# A minibinder interface on the FDX-ACB domain of phenylalanine–tRNA ligase

An exposed β-sheet poses a mixed chemical problem: a binder must cover its nonpolar patches while compensating neighbouring charged groups for the water they lose. The target here, the FDX-ACB domain of the phenylalanine–tRNA ligase beta subunit from Staphylococcus saprophyticus subsp. saprophyticus, presented such a surface to a 91-residue helical minibinder. All structures and binding effects described here were computed, and none was measured.

Target sequence: PRFPGVSRDIALVVNRATPSAKLVNIIHEHGGNILQEAEVFDVYEGEHMAEDEKSIAIRLAYLDTEQTLTDDKVNAVHEAILEALKSEGATIR

Starting binder sequence: SKEAMKIVKEFKKAFEDYLNGKLSDEEFRKLAEELHDRMIEEIIKYGAGPLFSRLALFALRLSYDPKEALEKNPKFKEKAFEAIEELEKEQ

Predicted complex (target, then binder):
Amino acid sequence: PRFPGVSRDIALVVNRATPSAKLVNIIHEHGGNILQEAEVFDVYEGEHMAEDEKSIAIRLAYLDTEQTLTDDKVNAVHEAILEALKSEGATIR
Amino acid sequence: SKEAMKIVKEFKKAFEDYLNGKLSDEEFRKLAEELHDRMIEEIIKYGAGPLFSRLALFALRLSYDPKEALEKNPKFKEKAFEAIEELEKEQ
Repeated sequence: PRFPGVSRDIALVVNRATPSAKLVNIIHEHGGNILQEAEVFDVYEGEHMAEDEKSIAIRLAYLDTEQTLTDDKVNAVHEAILEALKSEGATIR
Repeated sequence: SKEAMKIVKEFKKAFEDYLNGKLSDEEFRKLAEELHDRMIEEIIKYGAGPLFSRLALFALRLSYDPKEALEKNPKFKEKAFEAIEELEKEQ
């Protein structure tokens, strides 16, 4: 890309029945024009999680194709994404 | 912060001890959980750049199941130590 992007990783605890695609859709709905990608890169459902829960790790890639991103812009969008995820029942870890 | 760097060094030592067989899975899981809690407190208090936040996620994953984490992702160890080394250089 012509300008540097910013990557942020998050981990969510959700009900095992929650599809990862639902979480990715919520992230894109709140990511505005700077969220380029939300990639699930790990899911843990093993014995050290509650039987009805799973942990999902997601990498968020932020990029503005017309200018260098400011920390303030990324933080504002990132926080909106986290609040939307919490509203849907995810616990941010 | 000085506390953040202390946490990084403690995580490095704990992970090295685990990899060298000096800590059991359960002992290391508990240490990783405690270190993750402290990392989150630092992030909440002072903010953190993406590298320290990524280290917190490595600690969280190890607190769940370190053997599975390492088996599932052969690059896990390499990436974790890269993050540690880069954080140590930021001082």

In the starting model, binder helix 3 lay against the sheet. Its Arg54 and Arg61 paired with target Asp9 and Asp42, respectively, while Leu57 covered target Asp9 to Ala11 and Tyr64 met target Tyr44, Met49 and Ser55. Each mutant was made from, and compared with, the best design so far, termed the incumbent.

## Helix 3 and its surroundings

With Leu60→Asp in place, the binder was predicted to outbind the starting design. Leu60, on helix 3, had rested against target Arg93, and aspartate kept that contact while adding a salt bridge. Binder Tyr64 also left target Ser55 to hydrogen-bond with Arg93. A carboxylate presumably complemented the arginine's charge as leucine could not, and Asp60 was carried forward.

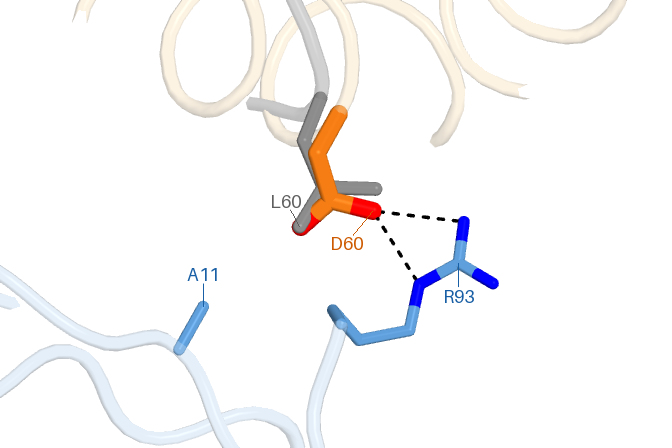
Leu60→Asp is shown with the old side chain in gray, the new one in orange, and target Ala11 and Arg93 in blue. These views use one predicted model apiece and draw its polar contacts as dashes; a bond that most other predictions lack is treated as absent in the text.

Relative to the incumbent, the mutant combining His36→Tyr, Leu57→Asn and Asp65→Met was predicted to bind far worse. His36 on helix 2 had touched target Arg93, Leu57 had covered target Asp9 and Ile10, and loop residue Asp65 had hydrogen-bonded to target Tyr44. The mutant could not be placed reliably, leaving its contacts unknown and no single substitution to blame.

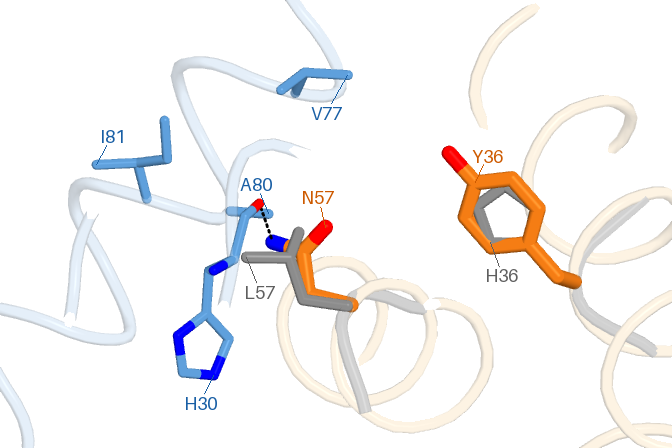
Leu57→Asn and His36→Tyr are shown with target His30, Val77, Ala80 and Ile81, the old binder overlaid on the new pose.

All told, the Leu57→Tyr, Asp60→Tyr and Tyr64→Trp mutant bound the target much more weakly in the prediction. Tyr57 moved from target Asp9 and Ile10 to Phe41, Asp42 and Ala57. Tyr60 hydrogen-bonded to target Ser55 but gave up the Arg93 salt bridge, and Trp64 reached target His48 while losing the hydrogen bond to Arg93. Although binder Asp37 now paired with that arginine, the enlarged side chains may have altered how helix 3 sat on the sheet.

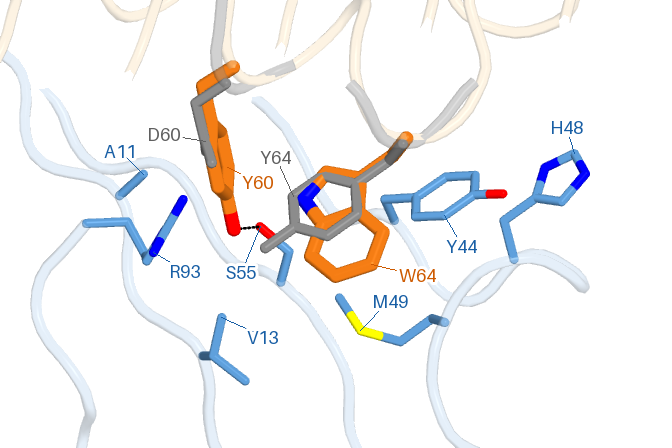
Tyr64→Trp and Asp60→Tyr are shown with target residues including Tyr44, His48, Met49, Ser55 and Arg93.

With Arg29→Ser, Tyr64→His and Glu68→Trp in place, the binder was expected to underperform the incumbent by a wide margin. Arg29 on helix 2 had leaned on target His48, while Tyr64 and helix 4 residue Glu68 had both met target Tyr44. No dependable complex emerged, so disruption of this patch was only a possible explanation.

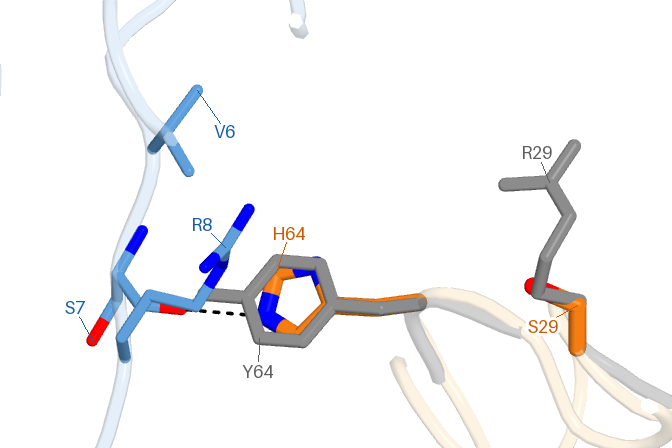
Tyr64→His and Arg29→Ser are shown with target Val6, Ser7 and Arg8, the old binder overlaid on the new pose.

Relative to the incumbent, the Ala48→His, Phe58→Tyr and Tyr64→Leu mutant was computed to bind better. Binder positions 48, in a loop, and 58, on helix 3, made no persistent target contact before or after. Leu64 still covered target Tyr44 and Met49, and its backbone hydrogen-bonded to target His48. The tyrosine's bond to target Arg93 was gone, but binder Glu33 gained a salt bridge there, and binder Arg54 a hydrogen bond to target Ser7. Leucine plausibly fitted the nonpolar patch well, although its effect was not isolated. All three substitutions were retained.

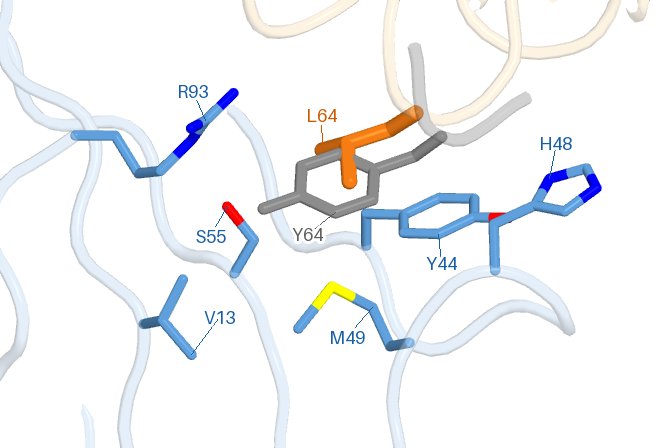
Tyr64→Leu is shown with target Val13, Tyr44, His48, Met49, Ser55 and Arg93.

## The two ends of helix 3

All told, the Ile43→Glu, Pro50→Glu and Glu68→Asp mutant had about the same predicted affinity as the incumbent. Binder position 43, on helix 2, remained out of steady contact, and Asp68 preserved the contact with target Tyr44. At the start of helix 3, Pro50 had rested on target Val6, whereas Glu50 only grazed target Ser7. None of the new carboxylates found a charged partner on the target, and the substitutions were not kept.

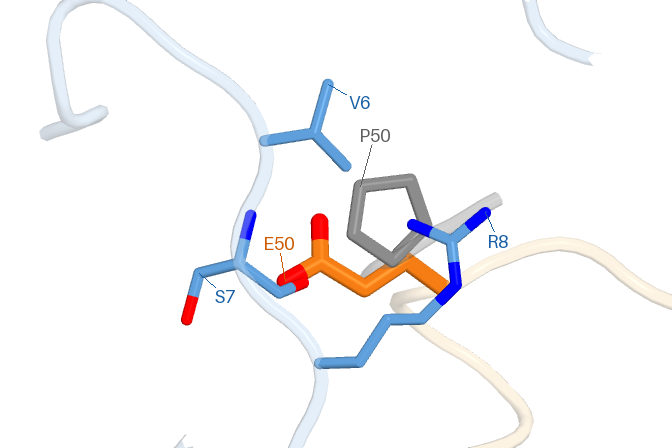
Pro50→Glu is shown with target Val6, Ser7 and Arg8.

With Pro50→Arg, Leu64→Ser and Lys72→Asn in place, the binder fell far below the incumbent in predicted binding. The substitutions removed the proline beside target Val6, the leucine over target Tyr44 and Met49, and the helix 4 lysine that had engaged target Asp42 and the Val43 backbone. Loss of nonpolar cover or charge pairing could have contributed, but the mutant's position was too uncertain to tell.

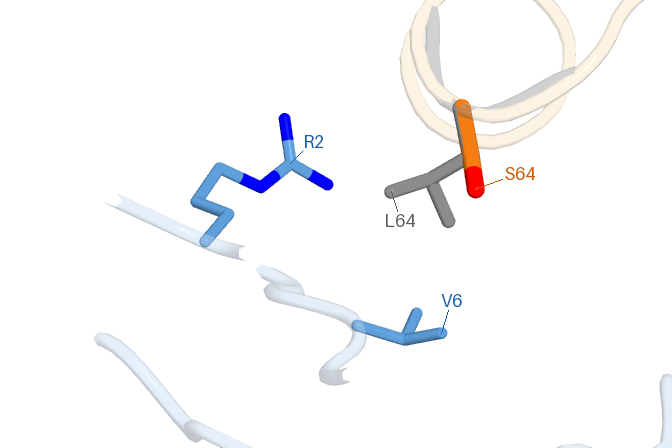
Leu64→Ser is shown with target Arg2 and Val6, the old binder overlaid on the new pose.

Relative to the incumbent, the Arg29→Asn, Leu64→Val and Asp65→Ser mutant was expected to bind far worse. The original side chains had together contacted target Tyr44, His48 and Met49. Each replacement was shorter, and valine is also less suited to helices than leucine. These remained tentative explanations because no trustworthy binding arrangement was obtained.

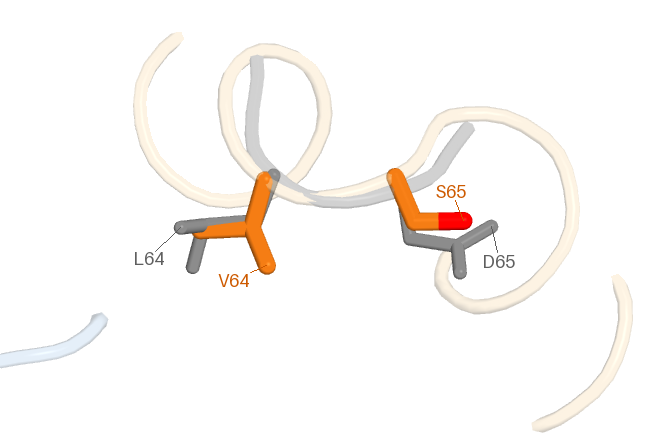
Leu64→Val and Asp65→Ser are shown with the old binder overlaid on the new pose.

## Around target Asp42, Tyr44 and His48

All told, the His36→Tyr, Asp65→Arg and Lys72→Phe mutant was modelled as binding much more weakly. Tyr36 stayed against target Arg93, and Arg65 traded the hydrogen bond to target Tyr44 for a salt bridge with target Asp42. Phe72 lay against target Phe41 and Asp42, but its ring could not reproduce lysine's salt bridge or backbone hydrogen bond. The new contacts apparently did not make up for the polar ones lost.

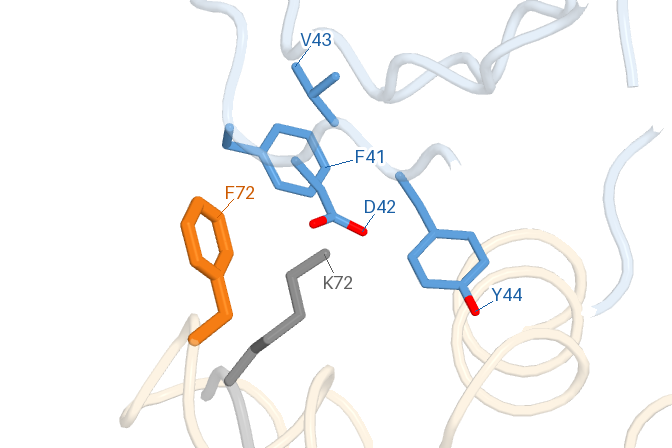
Lys72→Phe is shown with target Phe41, Asp42, Val43 and Tyr44.

With Asp65→Tyr alone in place, the binder was predicted to underperform the incumbent severely. Tyrosine still touched target Tyr44 but hydrogen-bonded to target Asp42 instead. Farther away, binder Glu33 and Arg54 lost their salt bridges with target Arg93 and Asp9, suggesting that the small loop aspartate had helped to position the wider interface.

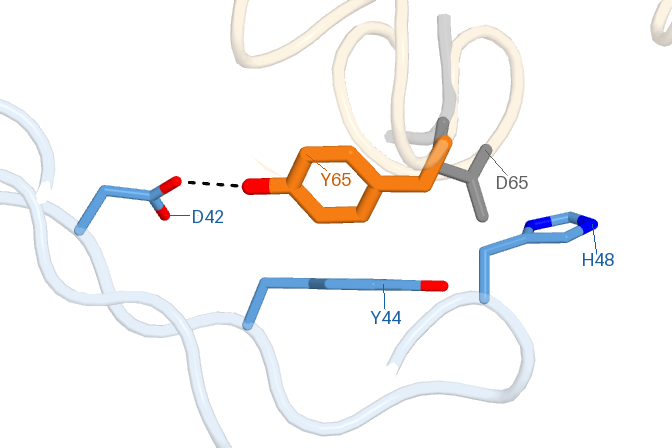
Asp65→Tyr is shown with target Asp42, Tyr44 and His48.

Relative to the incumbent, the Glu33→Tyr, Pro50→Gln and Lys72→Met mutant had far worse computed binding. It lacked the charges that had paired with target Arg93 and Asp42, as well as the proline beside target Val6. Its placement was unreliable, so the contribution of each change remained unresolved.

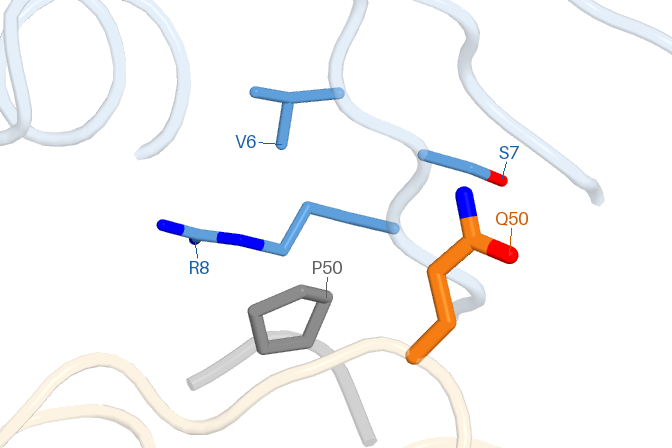
Pro50→Gln is shown with target Val6, Ser7 and Arg8.

All told, the Asp65→Leu mutant was predicted to bind the target much more weakly. Leucine, branched like aspartate but nonpolar, maintained contact with target Tyr44 without hydrogen-bonding to it. Binder Arg54 also lost its bond to target Ser7. Together with the tyrosine mutant, this implied that contact alone was insufficient at position 65 and that the hydrogen bond to Tyr44 mattered.

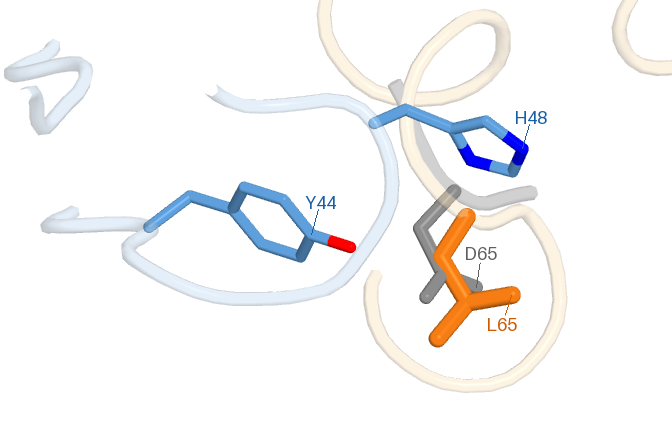
Asp65→Leu is shown with target Tyr44 and His48.

With Glu26→Phe in place, the binder appeared to match the incumbent in predicted affinity. Neither side chain at this helix 2 position engaged the target consistently, which probably explained the tolerance of so large a chemical change. Binder Arg29 gained a hydrogen bond to target His48 without evident benefit, and the incumbent stood.

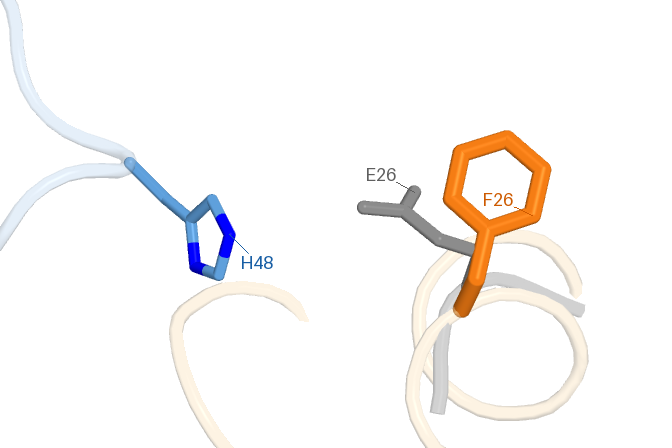
Glu26→Phe is shown with target His48.

Relative to the incumbent, Glu68→Asp was computed to bind slightly worse. The shorter acid still touched target Tyr44, so the local contact did not explain the difference. Elsewhere, binder Glu33 and Arg54 lost their salt bridges while binder His36 gained a hydrogen bond to target Arg93, perhaps a mildly unfavorable exchange. Glu68 was kept.

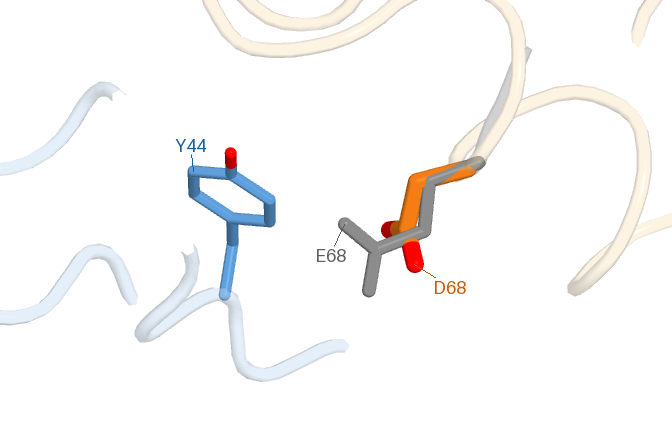
Glu68→Asp is shown with target Tyr44.

## Target Arg8 and the C-terminal residues

All told, the Ile40→Lys, Pro50→Glu and Ala56→Lys mutant was predicted to bind the target more strongly. On helix 2, Lys40 preserved isoleucine's contact with target Arg93 and added a hydrogen bond to the backbone of target Ile92. On helix 3, Lys56 hydrogen-bonded to the Arg93 backbone, where alanine had made no lasting contact. Position 50 exchanged its contact with target Val6 for a salt bridge with target Arg8.

Long, flexible lysines plausibly suited the backbone oxygens at the end of the target chain. Glu50 had formed no such salt bridge in its earlier combination, so its role seemed to depend on context. The individual effects were not separated, and all three substitutions were adopted.

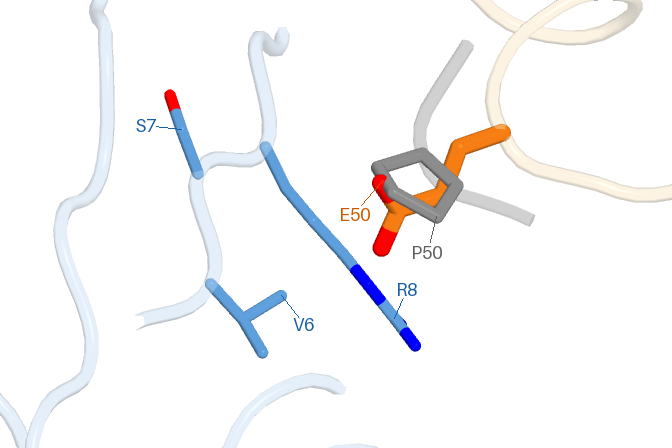
Pro50→Glu is shown beside target Val6, Ser7 and Arg8.

## The interface as a whole

That mutant was the best design overall and was predicted to bind far better than the start, with a confidently modelled interface. It carried Ile40→Lys, Ala48→His, Pro50→Glu, Ala56→Lys, Phe58→Tyr, Leu60→Asp and Tyr64→Leu.

Final binder sequence: SKEAMKIVKEFKKAFEDYLNGKLSDEEFRKLAEELHDRMKEEIIKYGHGELFSRLKLYADRLSLDPKEALEKNPKFKEKAFEAIEELEKEQ

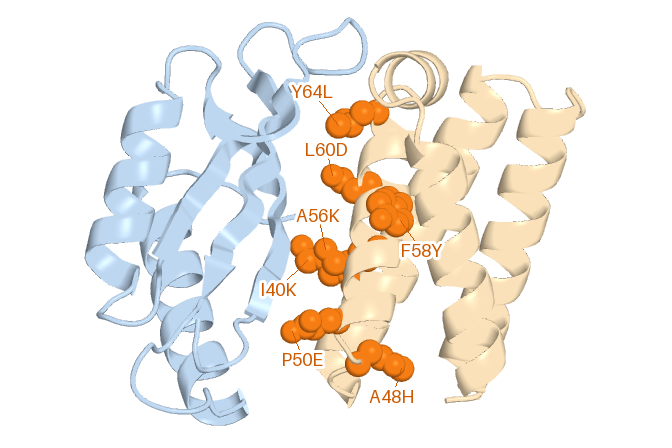
The whole final complex is shown with the target in pale blue, the binder in pale orange, and side chains that differ from the start as orange spheres.

The predictions favored moderately sized nonpolar side chains on helix 3, with Leu57 over target Asp9 to Ala11 and Leu64 against target Tyr44 and Met49, surrounded by matched polar groups. Single substitutions gave the clearest support to Asp60, paired with target Arg93, and Asp65, hydrogen-bonded to target Tyr44, with a slight preference for glutamate over aspartate at binder position 68. Evidence from combinations also favored acids at binder positions 33 and 50 facing target Arg93 and Arg8, lysines at 40 and 56 reaching the target's C-terminal backbone, and Lys72 beside target Asp42.

The predictions argued most directly against replacing binder Asp65 with a nonpolar or aromatic residue. They also disfavored combinations that loaded positions 57, 60 and 64 with large rings, shrank Leu64 to valine or serine, or removed the positive charge at position 72.